Interviewer: What surface does this antibody Fv cover on its target, a STAS domain-containing protein from Alphaproteobacteria?

The target is: MSVRLDGPVIRLEGACRVEDAEPLLSFLQEEPGRVVDLSAAGGLHAAVVQVLLALRPPLAGPPGDPFTERWLAPLLAGPPPG

The starting Fv is: VH: QVQLQESGPGLVKPSETLSLTCTVSGFSSKLYMWHWVRQAPGKGLEWLGVIFSAGIAEYNTPFTSRLTISVDTSKNQFSLKLSSVTAADTAVYYCARTDIYGNSHWGQGTLVTVSS VL: EIVLTQSPDFQSVTPKEKVTITCRASQSVYNDLHWYQQKPDQSPKLLIKHATTLMSGIPSRFSGSGSGTDFTLTINSLEAEDAATYYCQQDEGVTLTFGQGTKLEIK

Predicted structure:
């Protein structure tokens, strides 16, 4: 399980695969203000990336993966770093 | 029922820019990913790149200096521009849509010939 | 870059025989491996997604197996309409790659 709801925070932990995209989508649709914490995340499948880019949730923590940081840079434009 | 259709000139001169548009009919969603794939005559499939609904594109490494993919979400269209073409860019060009569930839908493809 | 290597490149087969096509990834793609069929002058058609999930409308003689780096597409009783080129494709990350293709012809 790479996607975990922890109160108002959705934690991405380790490699996030295609099957994690649907739970992530559901958590963000329930409460659009939930923060997605990337600090423990590994690589993200394109489906997970697409959910994040489409819903544009607030993000927390520096990504654990430089590869992931590249795709999410537009979502980080405004919020302070890490 | 979703349908994708490639359009653009079938003949392009060397050193010029190849320009194609993919028009998508049916419902659009922010969760779709949009791809260009090509196939040179008698050869295999070659992925060119993807654009996410947010307008962020990723390209296959050999094309990063020549390829631009863009999207117009108000028209359900996305486009390809490939600059400085040579005969090696002669191919059938496909547009394709993927979703977060692993499904894909493909256009019919359009042949683009690069010839002087 | 993740390279997908298919085997064989070409196979001539008799109808009703079993056909096996393999795809090997240069690194683990988990189950993010898909199989496409392409007939002459047609666009690719998705047969199997996520290594094993048969798409709606695809005959049950097609099946997929494997995970990680080694994957197999099986056609249990080949029919003449199955003459085509078959591609594996991975999308483990954001970028996609295709195998080089396997062409099946009918004897």
């Amino acid at each position: 399980m790479s996607v975990r709801l922890d109160g108002p925070v959705i934690r991405l932990e380790g490699a996030c695969r295609v099957e994690d995209a649907e739970p992530l989508l559901s958590f963000l649709q329930e409460e659009p203000g939930r923060v997605v914490d990337l600090s423990a995340a590994g690589g993200l499948h394109a489906a997970v990336v697409q959910v994040l880019l489409a819903l544009r949730p607030p993000l927390a923590g520096p990504p654990g993966d430089p590869f992931t940081e590249r795709w999410l840079a537009p979502l980080l434009a405004g919020p302070p770093p890490g | 029922q979703v349908q994708l259709q490639e359009s653009g000139p079938g003949l392009v001169k060397p050193s010029e820019t190849l320009s194609l548009t993919c028009t998508v009919s049916g419902f659009s969603s922010k969760l779709y990913m949009w791809h260009w794939v090509r196939q040179a005559p008698g050869k295999g499939l070659e992925w060119l790149g993807v654009i996410f609904s947010a307008g962020i594109a990723e390209y296959n490494t050999p094309f990063t200096s020549r390829l631009t993919i863009s999207v117009d979400t108000s028209k359900n269209q996305f486009s390809l521009k490939l600059s400085s073409v040579t005969a090696a860019d002669t191919a059938v060009y496909y547009c394709a849509r993927t979703d977060i569930y692993g499904n894909s839908h493909w256009g019919q493809g359009t042949l683009v010939t690069v010839s002087s | 870059e993740i390279v997908l290597t298919q085997s064989p490149d070409f196979q001539s087969v008799t109808p009703k025989e079993k056909v096996t096509i393999t795809c090997r990834a240069s690194q683990s793609v988990y189950n993010d491996l898909h199989w496409y069929q392409q007939k002459p002058d047609q666009s690719p058609k998705l047969l199997i997604k996520h290594a094993t999930t048969l798409m709606s409308g695809i005959p049950s003689r097609f099946s997929g197996s494997g995970s990680g780096t080694d994957f197999t597409l099986t056609i249990n009783s080949l029919e003449a309409e199955d003459a085509a080129t078959y591609y594996c494709q991975q999308d483990e990350g954001v970028t996609l790659t295709f195998g080089q293709g396997t062409k099946l012809e009918i004897k």

Designer: A largely hydrophobic patch of helices and adjoining loops. Structures and outcomes alike are computed, so treat them as plausible estimates rather than measurements. Numbering is sequential along each chain; binder residues are marked heavy or light, and the rest are the target's.

Interviewer: How does heavy K30L + heavy F52T + heavy E58G + light D32L fare?

Designer: Heavy Lys30's backbone hydrogen-bonds to Gln50, and heavy Phe52 covers Ala46, Val49, Gln50 and Leu53. Heavy Glu58 bonds to Arg70 and Trp71, while light Asp32 grazes Val18 and His45. The variant ranks far worse, with no reliable pose to apportion blame.

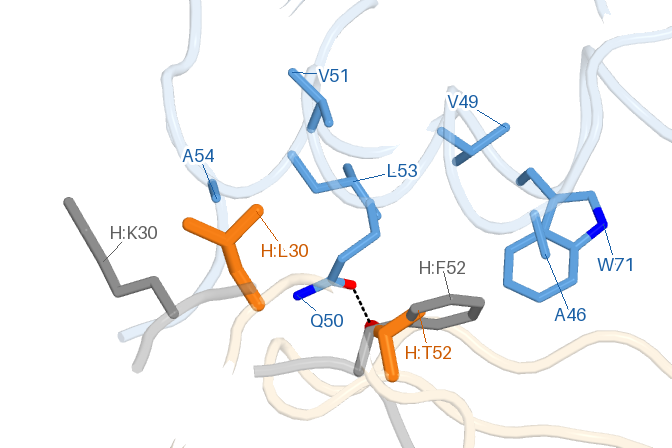
Heavy F52T and heavy K30L near Gln50 and Leu53, with old side chains gray, new ones orange and target residues blue. Here and below, any dashes link polar atoms that lie close in one sampled model; some don't hold up in repeat predictions, and the text doesn't count them.

Interviewer: And heavy W34Y + light H50V?

Designer: Heavy Trp34 has no consistent target contact; light His50 rests against Val18. This ranks better and becomes the parent, the design that further changes build on. Heavy Tyr34 also lacks steady contact, and light Val50 keeps Val18, plausibly a better hydrophobic match. Light Asp32 gains a salt bridge to Arg17, light Tyr30 reaches Ala15, and light Asp91 settles against His45. Either change could be responsible.

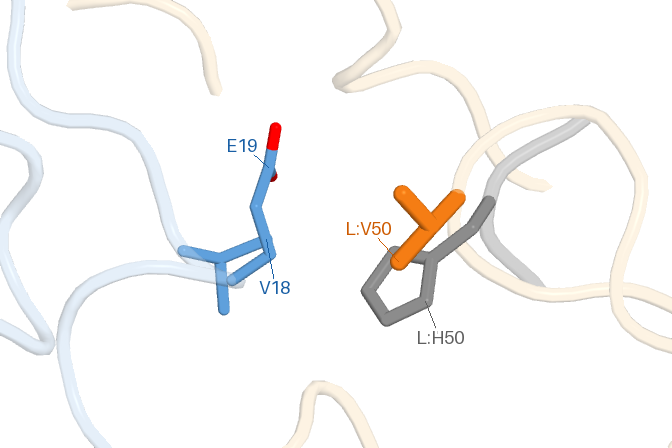
Light H50V beside Val18 and Glu19.

Interviewer: What about heavy F52V?

Designer: The ring lies against Ala46, Gln50, Leu53 and Trp71. Valine ranks far worse and yields no dependable pose. It is probably too small to span that patch.

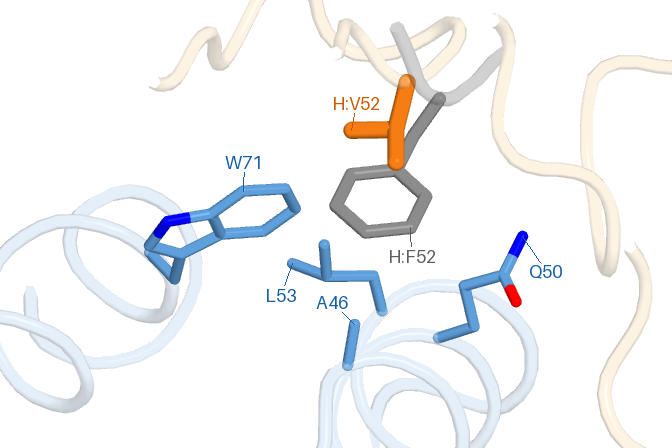
Heavy F52V among Ala46, Gln50, Leu53 and Trp71.

Interviewer: Heavy K30Q + heavy I100V?

Designer: Heavy Lys30 bonds to Gln50 and touches Ala54; heavy Ile100 meets Ala21, Ala47 and Val51. The pair ranks worse. Glutamine keeps the backbone bond but loses Ala54, and valine trades Ala21 for Gln50. Reduced hydrophobic contact may be the cost.

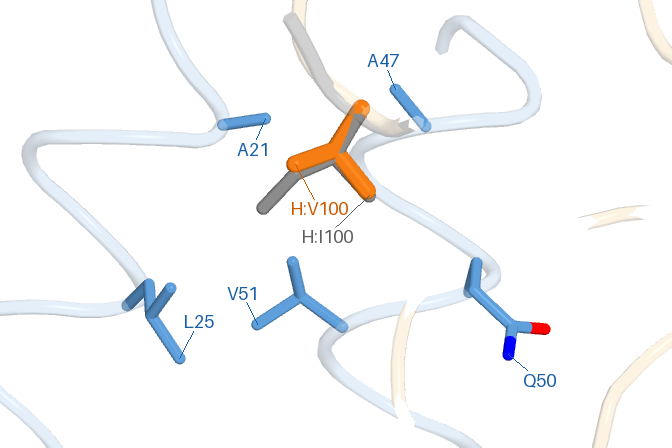
Heavy I100V near Ala21, Ala47 and Val51.

Interviewer: What happens with heavy I56L + light V94F?

Designer: Heavy Ile56 touches Pro74, and light Val94 touches Phe67. Against the parent, this ranks worse. Leucine shifts to Trp71, and phenylalanine adds Ala46, Val49 and Trp71, but light Asp91 loses its packing against His45. The added bulk may disturb that neighbour.

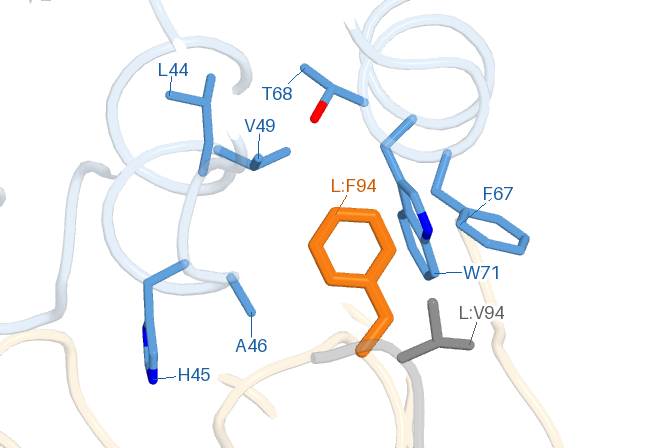
Light V94F near His45, Phe67 and Trp71.

Interviewer: And heavy F52W + light V94F?

Designer: Heavy Phe52 occupies the patch around Leu53, with light Val94 on Phe67. The result ranks far worse. No pose is trustworthy, so crowding by two larger side chains is only a guess.

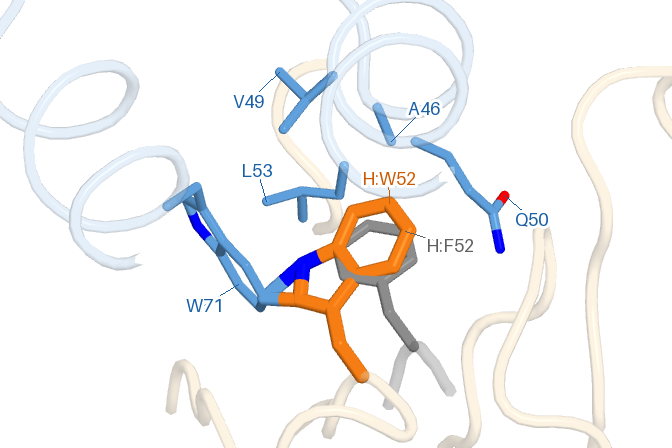
Heavy F52W near Val49, Leu53 and Trp71.

Interviewer: Light V50H + light E92L?

Designer: Light Val50 contacts Val18, and light Glu92's backbone hydrogen-bonds to Arg17. This variant ranks far worse and cannot be placed reliably. Restoring histidine, removing a negative charge near Arg17, or both may hurt.

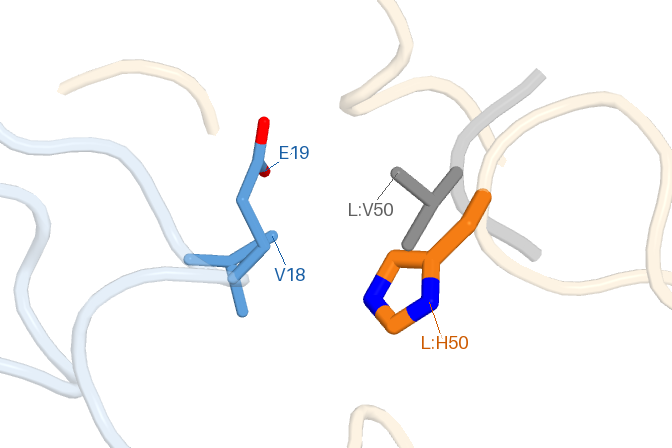
Light V50H beside Val18 and Glu19.

Interviewer: How about heavy F52M + heavy I100V?

Designer: Heavy Phe52 spans Ala46, Gln50, Leu53 and Trp71; heavy Ile100 covers Ala21, Ala47 and Val51. Together the changes rank far worse. Valine retains those partners, while methionine gains Val49 but loses Ala46 and Leu53. A flexible chain may be a poor substitute for a flat ring, though neither change is isolated.

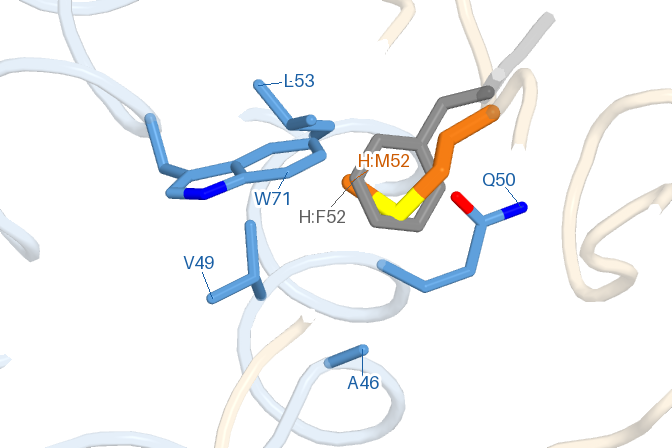
Heavy F52M near Ala46, Val49 and Leu53.

Interviewer: Heavy F52T + heavy G102L?

Designer: Heavy Phe52 fills that same patch, and heavy Gly102 just brushes Val18. It ranks far worse, without a credible pose. Losing the ring is a likely cause, and replacing glycine could also strain its loop.

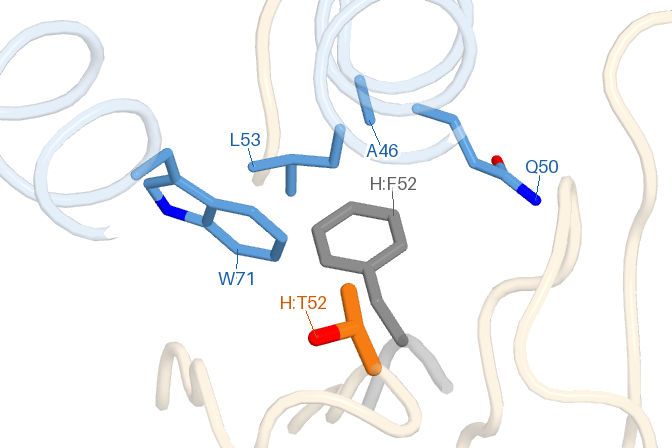
Heavy F52T near Ala46, Gln50 and Trp71.

Interviewer: What of heavy I100S + light V50M + light D91T + light V94Y?

Designer: Heavy Ile100 sits by Ala21, Ala47 and Val51, light Val50 by Val18, and light Val94 by Phe67. Light Asp91 hydrogen-bonds to His45. The combination ranks far worse, and its placement is uncertain. With hydrophobic and polar contact residues altered together, the cause stays unclear.

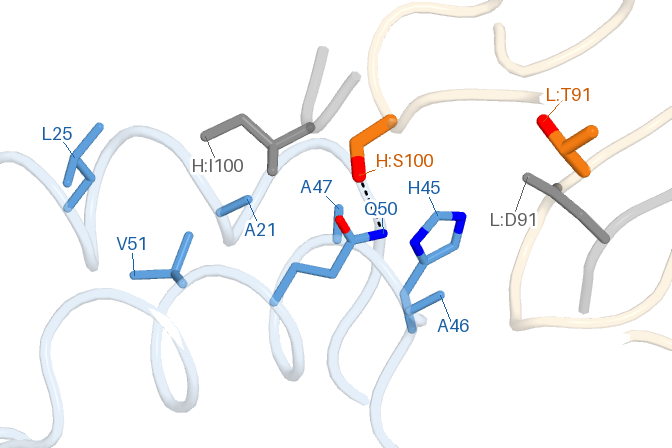
Heavy I100S and light D91T near His45, Ala47 and Val51.

Interviewer: Heavy L31Y + light Y30L?

Designer: Heavy Leu31 touches Leu25 and Val51, while light Tyr30 lies along Ala15 and Arg17. This exchange ranks far worse. Heavy Tyr31 swaps Val51 for Ala54, heavy Ile56 slides from Pro74 to Leu75, and light Leu30 only skims Ala15. Losing the ring against Arg17 may matter.

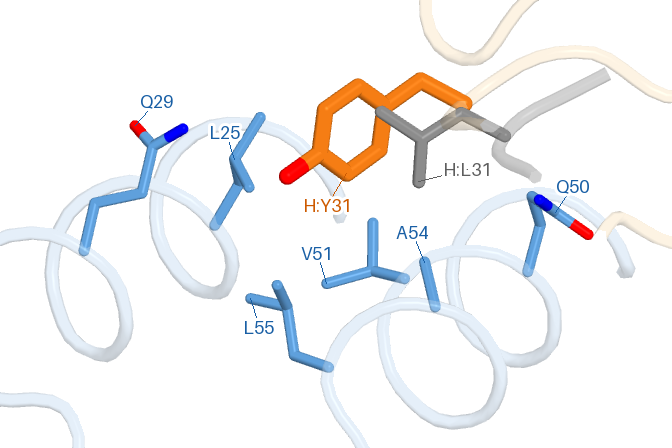
Heavy L31Y near Leu25, Val51 and Ala54.

Interviewer: What does heavy S53P do?

Designer: The serine hardly reaches Gln50. Proline ranks better, giving the new parent. It presses against Gln50, and heavy Ala57 gains a backbone hydrogen bond to Arg70, although heavy Leu31 loses Val51. Proline may hold the loop in a suitable shape.

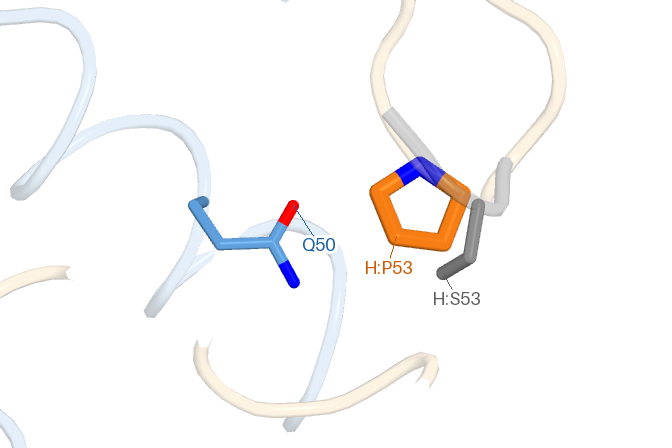
Heavy S53P beside Gln50.

Interviewer: And light D91Q?

Designer: The aspartate sits against His45, hydrogen-bonding through backbone and side chain. Glutamine ranks far worse. It still touches His45 but loses both bonds. The light Asp32 salt bridge to Arg17 and the heavy Glu58 bond to Trp71 also go, despite new contacts with Val18 and Ala46. The longer, neutral side chain probably unsettles this polar network.

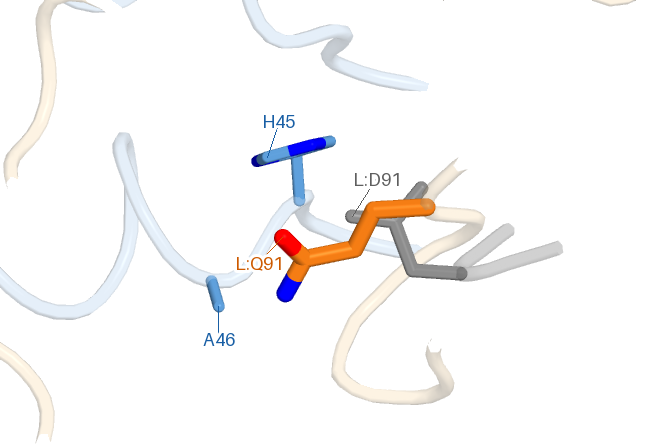
Light D91Q beside His45 and Ala46.

Interviewer: Heavy F52N?

Designer: Here the ring contacts Ala46, Val49, Gln50, Leu53 and Trp71. With asparagine the design ranks far worse, and no convincing pose emerges. A small polar amide presumably cannot cover this mostly nonpolar surface.

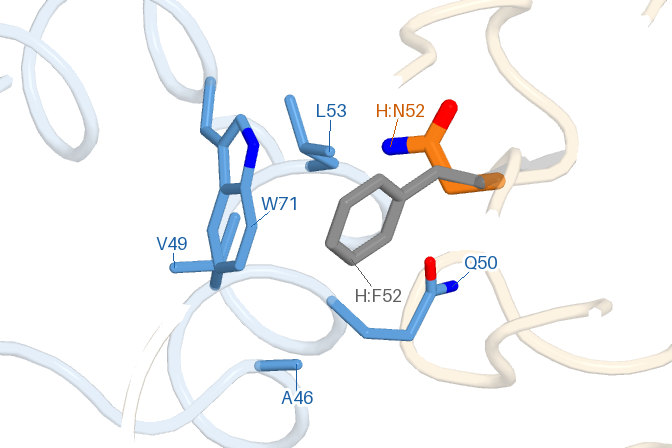
Heavy F52N, overlaid on the parent's pose, near Val49, Leu53 and Trp71.

Interviewer: How about heavy K30I + heavy I56L + heavy E58M + light V94I?

Designer: Heavy Lys30's backbone bonds to Gln50, and heavy Ile56 touches Trp71 and Pro74. Heavy Glu58 forms a salt bridge with Arg70 and a hydrogen bond with Trp71; light Val94 meets Phe67 and Trp71. The variant ranks better and takes over as parent.

Heavy Ile30 keeps the backbone bond and adds Leu25 and Ala54. Heavy Leu56 moves to Leu53 and Leu75, heavy Met58 meets Phe67, and light Ile94 covers Ala46, Val49 and Phe67. Light Gly93 gains a backbone bond to Ala46. Broader hydrophobic packing seems to outweigh the lost Arg70 and Trp71 contacts, but no single change can claim the credit.

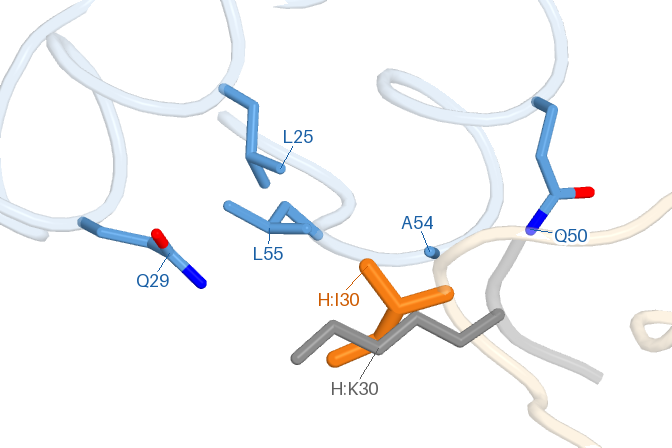
Heavy K30I near Leu25, Gln50 and Ala54.

Interviewer: And heavy I30Q + heavy L31V + heavy I100Y + light E92W?

Designer: Heavy Ile30 contacts Leu25, Gln50 and Ala54, and heavy Leu31 grazes Leu25 and Gln50. Heavy Ile100 nestles against Ala47, Gln50 and Val51, while light Glu92's backbone bonds to Arg17. This ranks far worse, leaving no reliable pose. Lost packing or oversized rings might explain it.

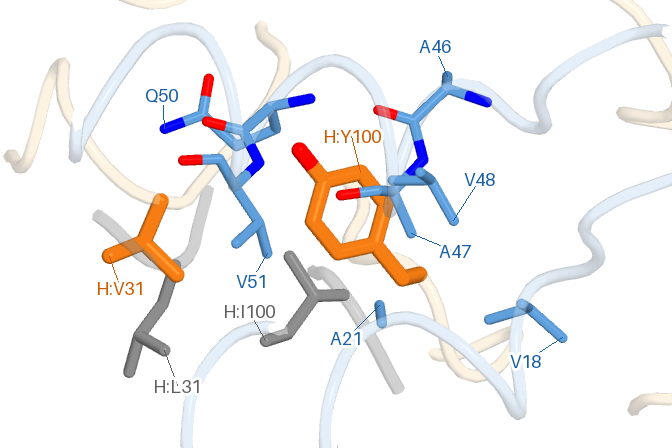
Heavy I100Y and heavy L31V, overlaid on the parent's pose, near Ala47, Gln50 and Val51.

Interviewer: Which design comes out best overall?

Designer: The one carrying heavy K30I + heavy W34Y + heavy S53P + heavy I56L + heavy E58M + light H50V + light V94I. It ranks far better than the start, with a confidently predicted interface.

Its sequence is: VH: QVQLQESGPGLVKPSETLSLTCTVSGFSSILYMYHWVRQAPGKGLEWLGVIFPAGLAMYNTPFTSRLTISVDTSKNQFSLKLSSVTAADTAVYYCARTDIYGNSHWGQGTLVTVSS VL: EIVLTQSPDFQSVTPKEKVTITCRASQSVYNDLHWYQQKPDQSPKLLIKVATTLMSGIPSRFSGSGSGTDFTLTINSLEAEDAATYYCQQDEGITLTFGQGTKLEIK

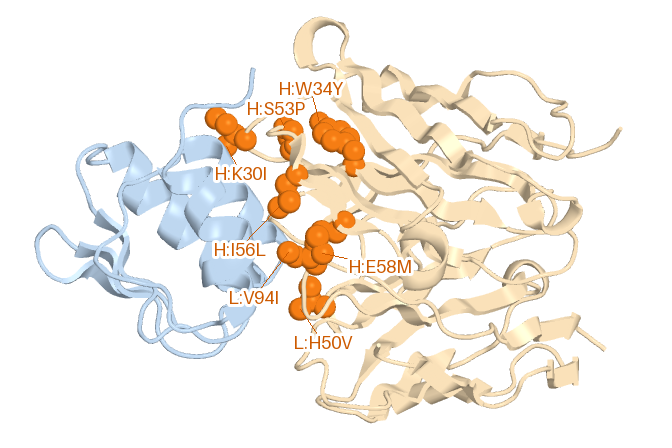
The final complex, with the target pale blue, the binder pale orange and changed side chains as orange spheres.

Interviewer: So what does this target want from a binder?

Designer: The predictions favor phenylalanine at heavy 52 over Ala46, Val49, Gln50 and Leu53, proline at heavy 53 against Gln50, and aspartate at light 91 bonding to His45. Single changes support all three.

On evidence from combined changes, they favor nonaromatic hydrophobic side chains around that core: isoleucine at heavy 30, heavy 100 and light 94, leucine at heavy 56, methionine at heavy 58 and valine at light 50. Around Arg17, they favor keeping light Tyr30, light Asp32 and light Glu92.

They argue against replacing heavy Phe52 or disrupting the His45 hydrogen bonds and, more tentatively, against shrinking heavy Ile100 or putting aromatic rings at heavy 31, heavy 100 or light 94.